The binding site on RimM, a ribosome maturation factor from Thermotogaceae, poses a mixed chemical problem. Its strands expose hydrophobic side chains that need covering, along with glutamates and backbone groups that need polar partners, and a small polar loop lies alongside.

The target sequence: MSDYVVIGKITKTHGLFGSVKVLPLTNALEVFQKLENVFIKNDAQSNTHRLQIEEIRKAGKGFLIKFSGIDDEERARKIVGLSLAVRVTDLPKPKSPNEYYYYELLNVEVLDQSGNFIGRVEDIIQTGSNEVAVVKNGSFEMLIPVIHDYIIKFEKRKRLVVKVPEWI

The starting 66-residue minibinder: MFYEFPYEYKGHKINIIIYKGRYLLIIVNGHAKQIAGNLKVENGIVYVKVKLDKDEYVYLRLKLEQ

Here is the predicted structure of the unmutated complex.
Amino acid sequence: MSDYVVIGKITKTHGLFGSVKVLPLTNALEVFQKLENVFIKNDAQSNTHRLQIEEIRKAGKGFLIKFSGIDDEERARKIVGLSLAVRVTDLPKPKSPNEYYYYELLNVEVLDQSGNFIGRVEDIIQTGSNEVAVVKNGSFEMLIPVIHDYIIKFEKRKRLVVKVPEWI
Amino acid sequence: MFYEFPYEYKGHKINIIIYKGRYLLIIVNGHAKQIAGNLKVENGIVYVKVKLDKDEYVYLRLKLEQ
Repeated sequence: MSDYVVIGKITKTHGLFGSVKVLPLTNALEVFQKLENVFIKNDAQSNTHRLQIEEIRKAGKGFLIKFSGIDDEERARKIVGLSLAVRVTDLPKPKSPNEYYYYELLNVEVLDQSGNFIGRVEDIIQTGSNEVAVVKNGSFEMLIPVIHDYIIKFEKRKRLVVKVPEWI
Repeated sequence: MFYEFPYEYKGHKINIIIYKGRYLLIIVNGHAKQIAGNLKVENGIVYVKVKLDKDEYVYLRLKLEQ
């Protein structure tokens, strides 16, 4: 199971004609605007099936999606509880070395410039200007701006070396 | 839950992020400073002194809103 990223979960049926409600499991929400198809998978199994998307609409905190070939509530109910995934290669790529998607930073180990372990990225704050990584180690939390002067080295999905912001 | 206070003053780009009411990150022209999880919030208000340049400061009253 290499190079797939879960982007959402089907939570319930919607309407009588096969639409479903999808809860995003990624902060790269623009991925939903670009998709023509997705893979569905059971969390306990590694088999995947490709579904074509007819329509996507934003609805509250999630999306309403109509898949080709799923045209009534009975068929839609059969896919409730399944996860939606895409290949990593199908995700939008960063435009510059200083741009990171949420999925790339989560759960990586964080070291300072001396190699000391600080914690792991537990969350990303998406602001209007900069992403900010929340680095957690037990009850300790630290905020690292995701900008080039503070992101020294990023080994995708492994490790992040940062400059610790000056303490006040 | 977080608050963001973007501001531009005399050509300086300032962004202030408050996380969980306890953590403060101030970014001025790409340079960051932080507080170690003991931010003082008084009646929903945070007072911040932000250094812009040598001997130049701006004082901000940040309302942690509604």

Every structure and outcome here came from computation, with nothing measured at the bench. Each variant was built on the working design, the best so far, and compared with it. Residues numbered up to 66 are the binder's, and those above 100 are RimM's.

## L25E/A32K

L25E/A32K appeared highly detrimental to predicted binding. L25, on the binder's third strand, had nestled among V132, L143, P145 and P165, while A32, on the fourth, met P145, Y150 and P165. No reliable pose emerged, plausibly because burying charges there was costly.

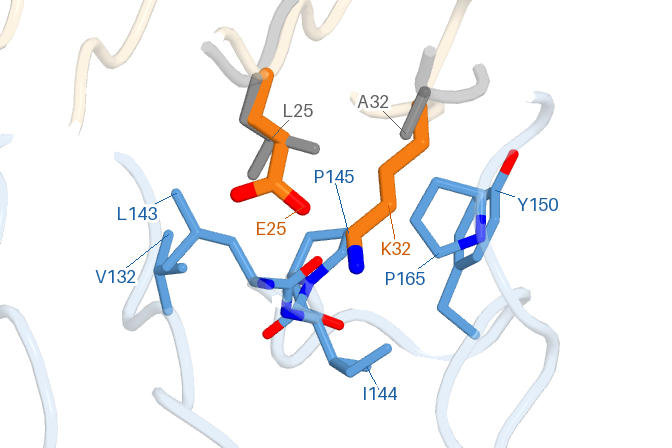
L25E/A32K laid onto the earlier pose near L143, P145 and Y150, with old side chains gray, new ones orange and target residues blue. Only one of the repeated predictions is pictured each time, with dashes for its possible hydrogen bonds; only those that persist from model to model count as bonds in the text.

## F2M/A32V

The modelled interface for F2M/A32V was much worse, with no dependable placement. First-strand F2 had covered I125, and A32's backbone had hydrogen-bonded to Y150 and E166. A branched valine may have crowded that close approach, though methionine could share the blame.

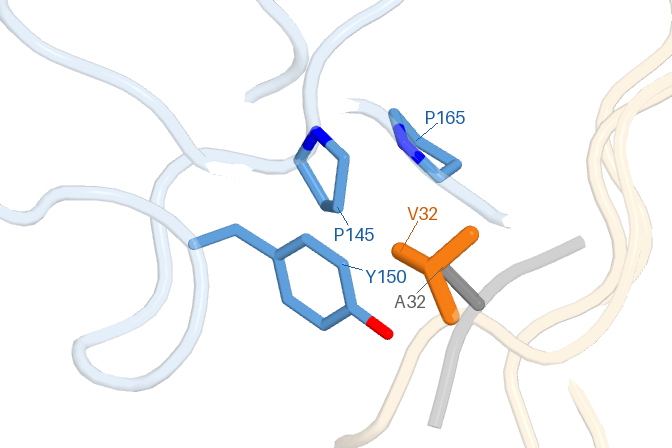
A32V laid onto the earlier pose beside P145, Y150 and P165.

## I17N

Predicted affinity after I17N was reduced. The second-strand isoleucine had rested against T127, and with asparagine the binder's position became uncertain. Nonpolar cover for that threonine probably mattered.

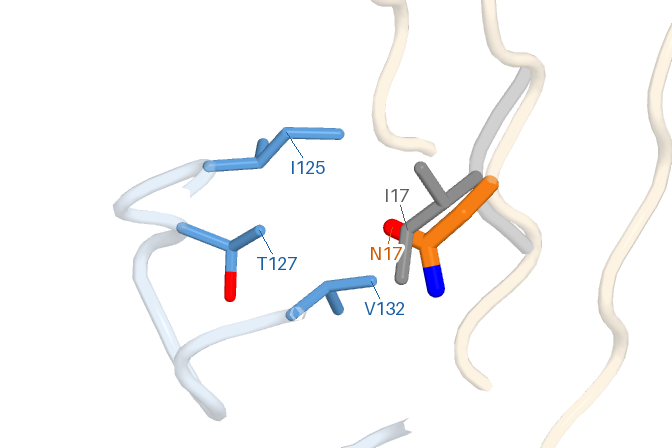
I17N laid onto the earlier pose near I125, T127 and V132.

## Y19F/Q34Y

Y19F/Q34Y looked like a step backward in the prediction. Second-strand Y19 had contacted I125, V134 and L143, while fourth-strand Q34 lay against W167 and hydrogen-bonded to P165's backbone. No convincing complex formed, and either the missing hydroxyl or the bulky new ring could have been responsible.

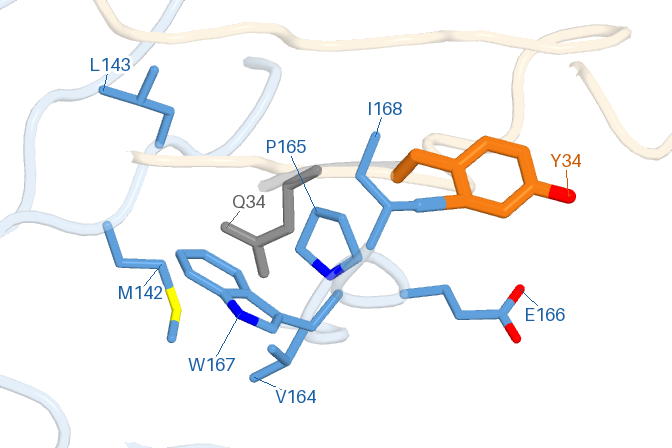
Q34Y beside M142, P165 and W167.

## L25F

Computed binding dropped sharply with L25F, leaving no trustworthy pose. Phenylalanine kept the position hydrophobic, so the likely problem was fitting a larger, rigid ring among V132, L143, P145 and P165.

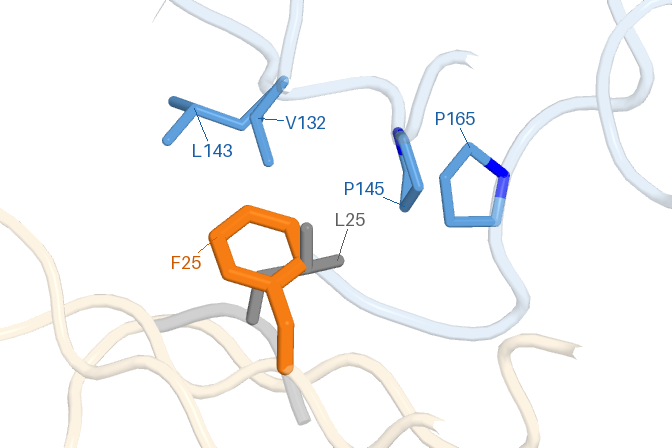
L25F among V132, L143, P145 and P165.

## I27Q

The I27Q variant's expected affinity was lower. Third-strand I27 had only grazed N130 and P145, so its contacts did little to explain why the binder could no longer be placed reliably.

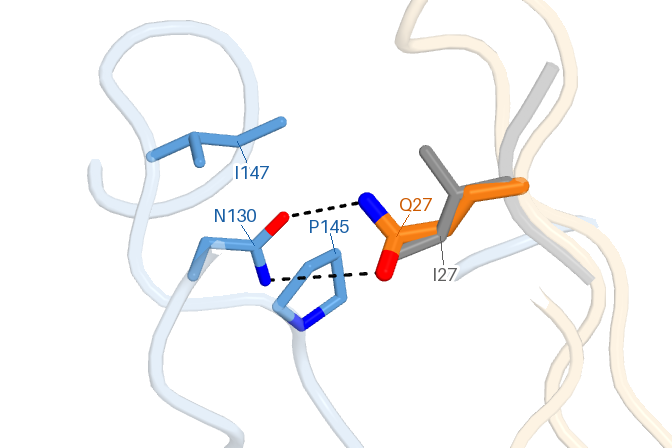
I27Q near N130, P145 and I147.

## K33R

K33R appeared beneficial to predicted binding. Arginine kept this fourth-strand position's packing against E166 and I168 and added a salt bridge to E166, perhaps through its longer reach. H31 also hydrogen-bonded to E166, and A36 traded W167 packing for a backbone hydrogen bond with I168. This became the working design.

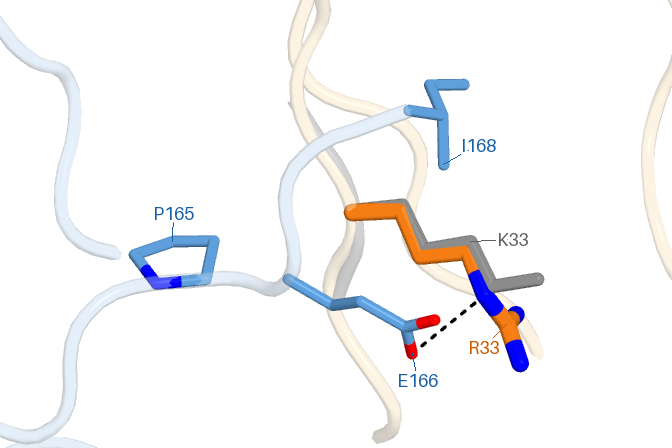
K33R beside P165, E166 and I168.

## P6R/N15Q

The modelled interface for P6R/N15Q was better. First-strand P6 had made no lasting contact, whereas arginine reached G128 and hydrogen-bonded to its backbone. On the second strand, glutamine, one methylene longer than asparagine, turned glancing contacts with T127 and S129 into hydrogen bonds. I27 also settled against P145. Both substitutions were kept, their separate contributions unknown.

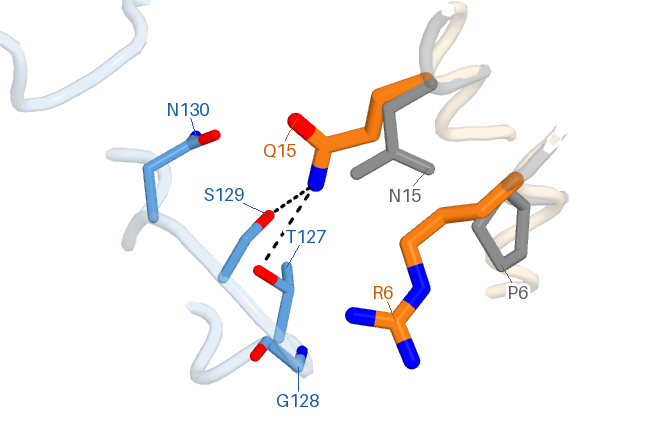
P6R/N15Q along T127, G128, S129 and N130.

## L25F in the new background

Predicted affinity after L25F was again greatly reduced. Leucine's hydrophobic contacts gave way to an unresolved pose, suggesting that the added hydrogen bonds elsewhere could not offset a poor fit here.

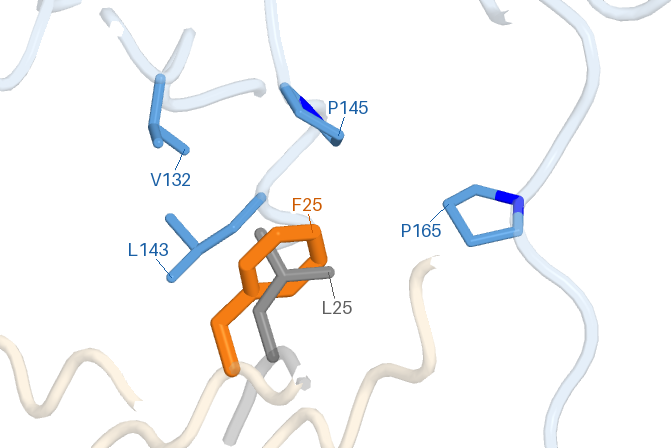
L25F with V132, L143, P145 and P165.

## Q15D

Q15D looked like a setback for modelled binding. The shorter aspartate lost the hydrogen bonds to T127 and S129 and merely brushed S129 and N130. E4 shifted from T127 to S129, and H31 lost its bond to E166. Glutamine's reach and ability to donate hydrogen bonds probably suited this loop.

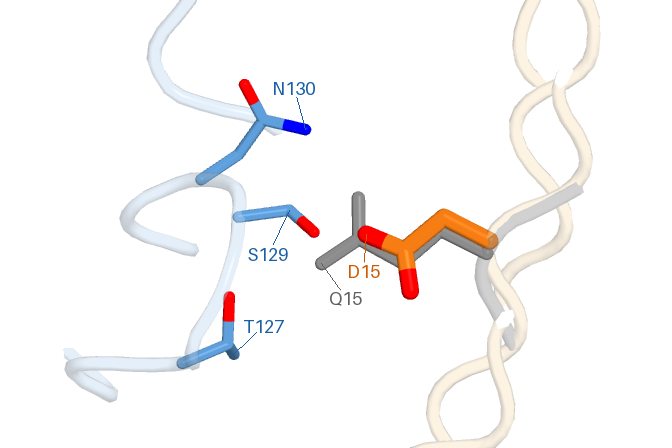
Q15D near T127, S129 and N130.

## Q15L/L25Q

Computed binding fell steeply with Q15L/L25Q, and no clear pose remained. The swap seemingly mismatched both sites: leucine could not hydrogen-bond to T127 and S129, and glutamine brought a polar amide to the hydrophobic patch around L143.

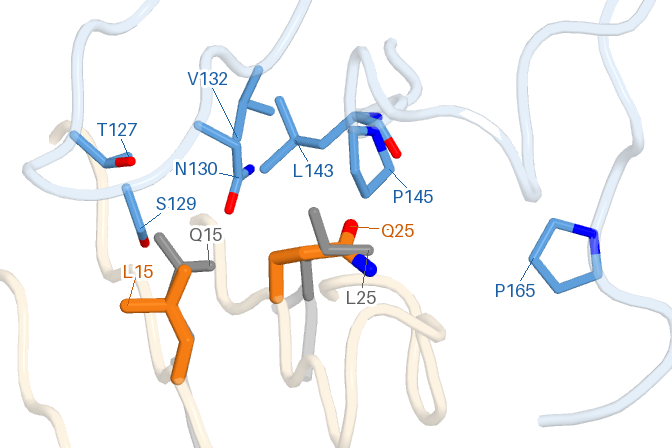
Q15L/L25Q with T127, S129, V132, L143 and P145.

## E4D/Y19R

The E4D/Y19R variant's expected affinity was about the same. First-strand D4 kept the hydrogen bond to G128's backbone but lost T127 packing. R19 gave up I125, retained V134 and L143, and formed a salt bridge with E141, while Q15 gained bonds to N130. Gains may have balanced losses, and neither substitution was kept.

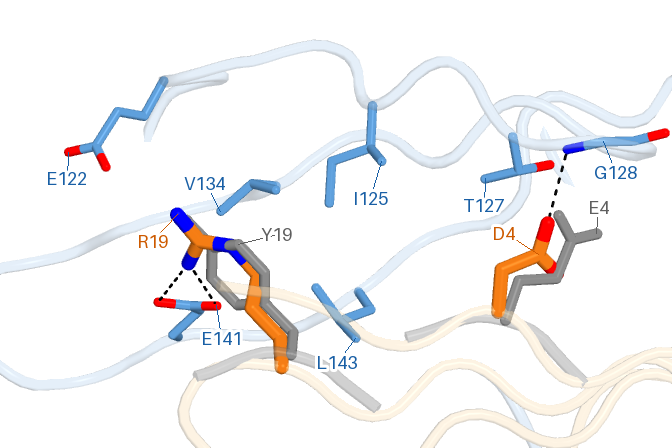
E4D/Y19R near T127, G128, V134, E141 and L143.

## F2K/I35V

F2K/I35V appeared severely detrimental to predicted binding. Yet K2 still met I125 and added a hydrogen bond to Q126's backbone, and fourth-strand V35 still touched I168. Reduced hydrophobic bulk may have mattered, but the contacts did not explain so large a loss.

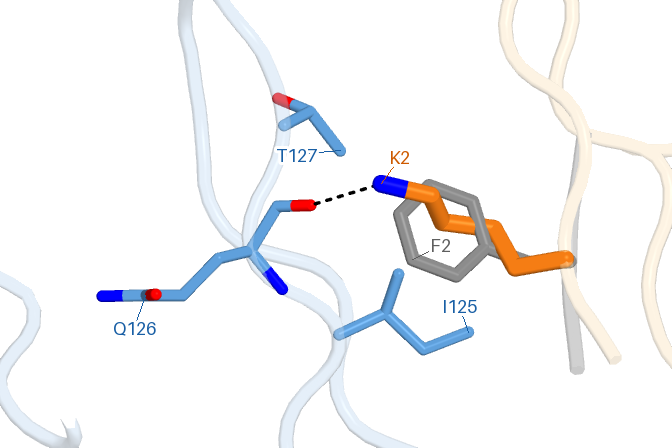
F2K beside I125, Q126 and T127.

## Y23H/I35K

The modelled interface for Y23H/I35K roughly equalled the working design's. Third-strand Y23 had leaned on E141; histidine hydrogen-bonded to it and also reached M142, L143 and W167. However, K35 only skimmed I168, Q15 lost its T127 bond, and the E141 salt bridge passed from K20 to R22. The pair was set aside.

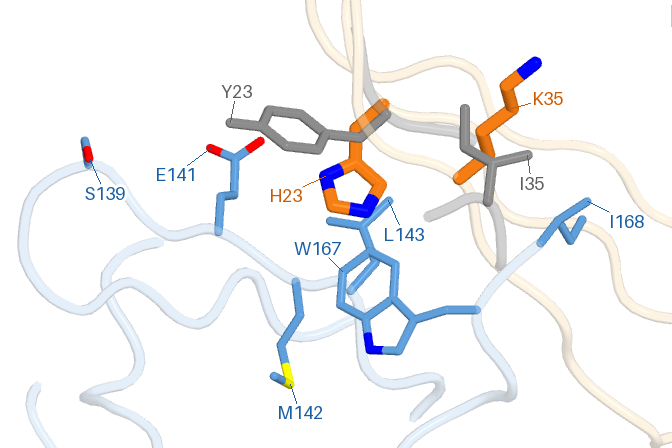
Y23H/I35K with E141, M142, L143, W167 and I168.

## A36S/Y59D

Predicted affinity after A36S/Y59D improved. In the loop following the fourth strand, serine rested against W167 where alanine had made a backbone hydrogen bond with I168. Position 59, on the sixth strand, had no stable target contact before or after. The contacts left the gain's source unclear, and both substitutions joined the working design.

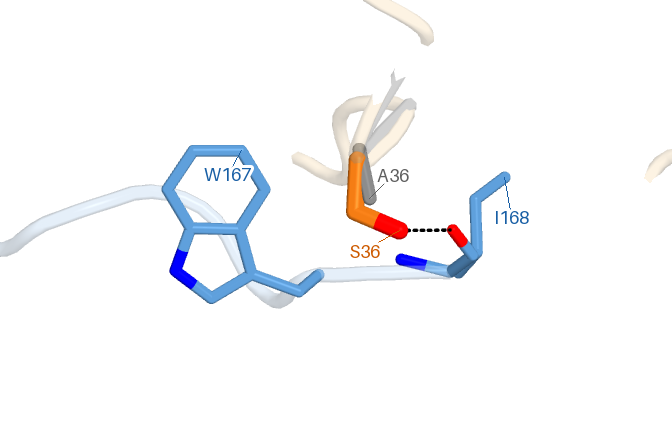
A36S beside W167 and I168.

## M1E/R33F

M1E/R33F looked like a wash in the prediction. Neither terminal residue engaged RimM consistently. F33 lost the salt bridge but preserved packing against E166 and I168, which may have sufficed. The working design stood.

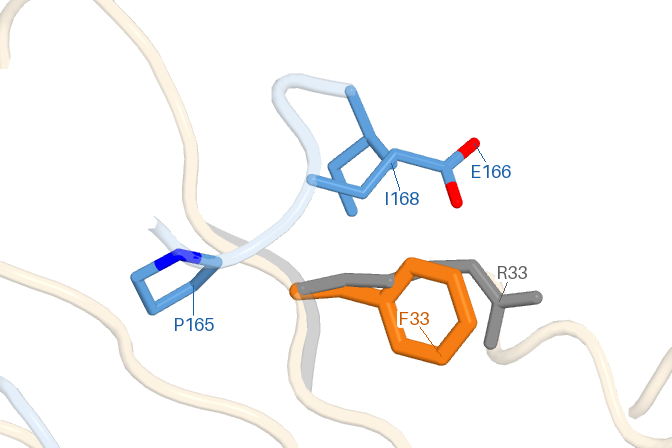
R33F near P165, E166 and I168.

## Y23H/R33F

Computed binding dropped with Y23H/R33F. H23 added an E141 hydrogen bond and L143 contact, while F33 again gave up the E166 salt bridge. Each substitution had been tolerated with another partner, and the contacts offered no clear reason for the difference.

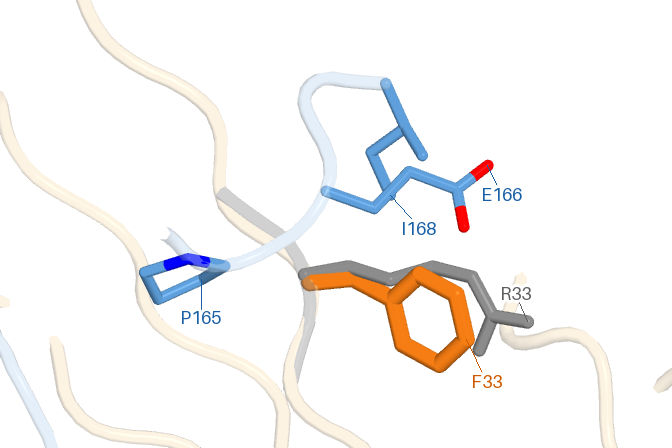
R33F alongside P165, E166 and I168.

## R33F/I35K

The R33F/I35K variant's expected affinity was essentially unchanged. Both new side chains lay against I168, lysine presumably through its methylenes, although the E166 salt bridge and S36's contact with W167 disappeared. Neither was adopted.

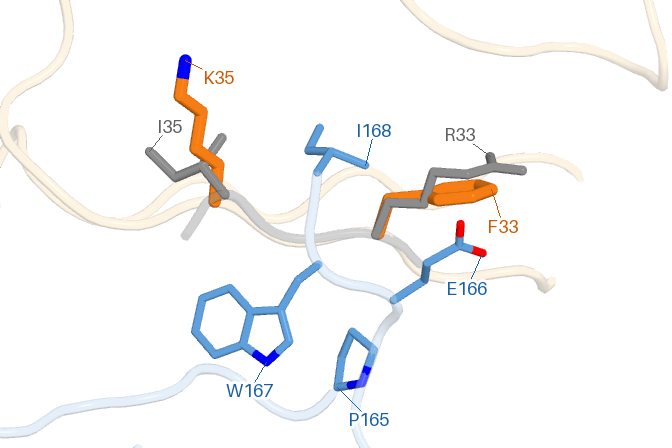
R33F/I35K beside E166, W167 and I168.

## R33F

R33F alone appeared inconsequential for predicted binding and was not kept. Packing on E166 and I168 persisted without the salt bridge, suggesting that a broad ring could compensate for it. The Y23H/R33F loss therefore probably involved histidine, alone or in combination.

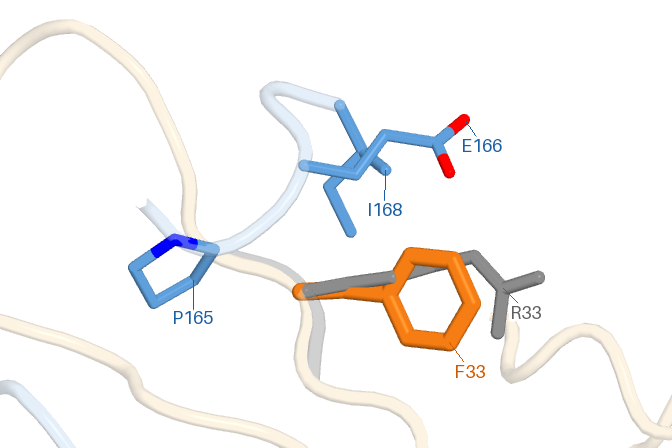
R33F with P165, E166 and I168.

## What RimM wants from a binder

The best design carried K33R, P6R/N15Q and A36S/Y59D, and was predicted to bind far better than the start, with a confidently modelled interface.

Its sequence: MFYEFRYEYKGHKIQIIIYKGRYLLIIVNGHARQISGNLKVENGIVYVKVKLDKDEYVDLRLKLEQ

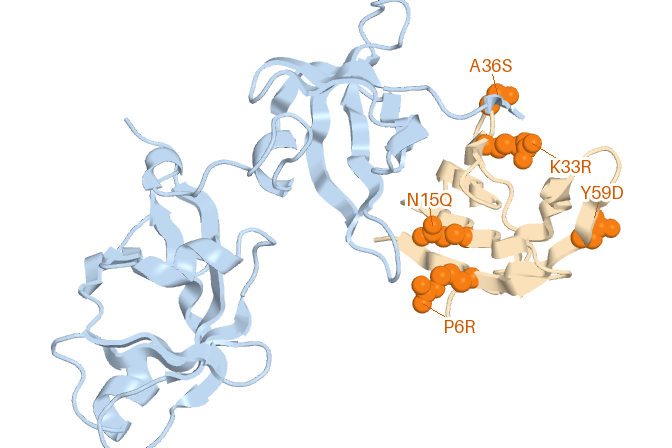
The final complex, with RimM pale blue, the binder pale orange and side chains that differ from the start as orange spheres.

The predictions favored a closely fitted hydrophobic center, with leucine at binder position 25 against V132, L143, P145 and P165, alanine at 32 beside it, and isoleucines at 17 and 27. Next to this, A32 and Q34 paired their backbones with RimM's terminal strand, while F2 and Y19 covered I125.

Around that center, they favored glutamine at 15 for hydrogen bonds to T127 and S129, accompanied by arginine at 6 near G128. Position 33 suited a large side chain lying across E166 and I168, either arginine or phenylalanine. S36 and D59 were supported only as a pair, and positions 4, 19, 23 and 35 tolerated changes in some combinations.

The clearest things to avoid were phenylalanine at 25, polar amides at 17 or 27, and aspartate at 15. Polar residues at 25, larger residues at 32 and replacements for F2 all accompanied large predicted losses, though only ever in paired substitutions.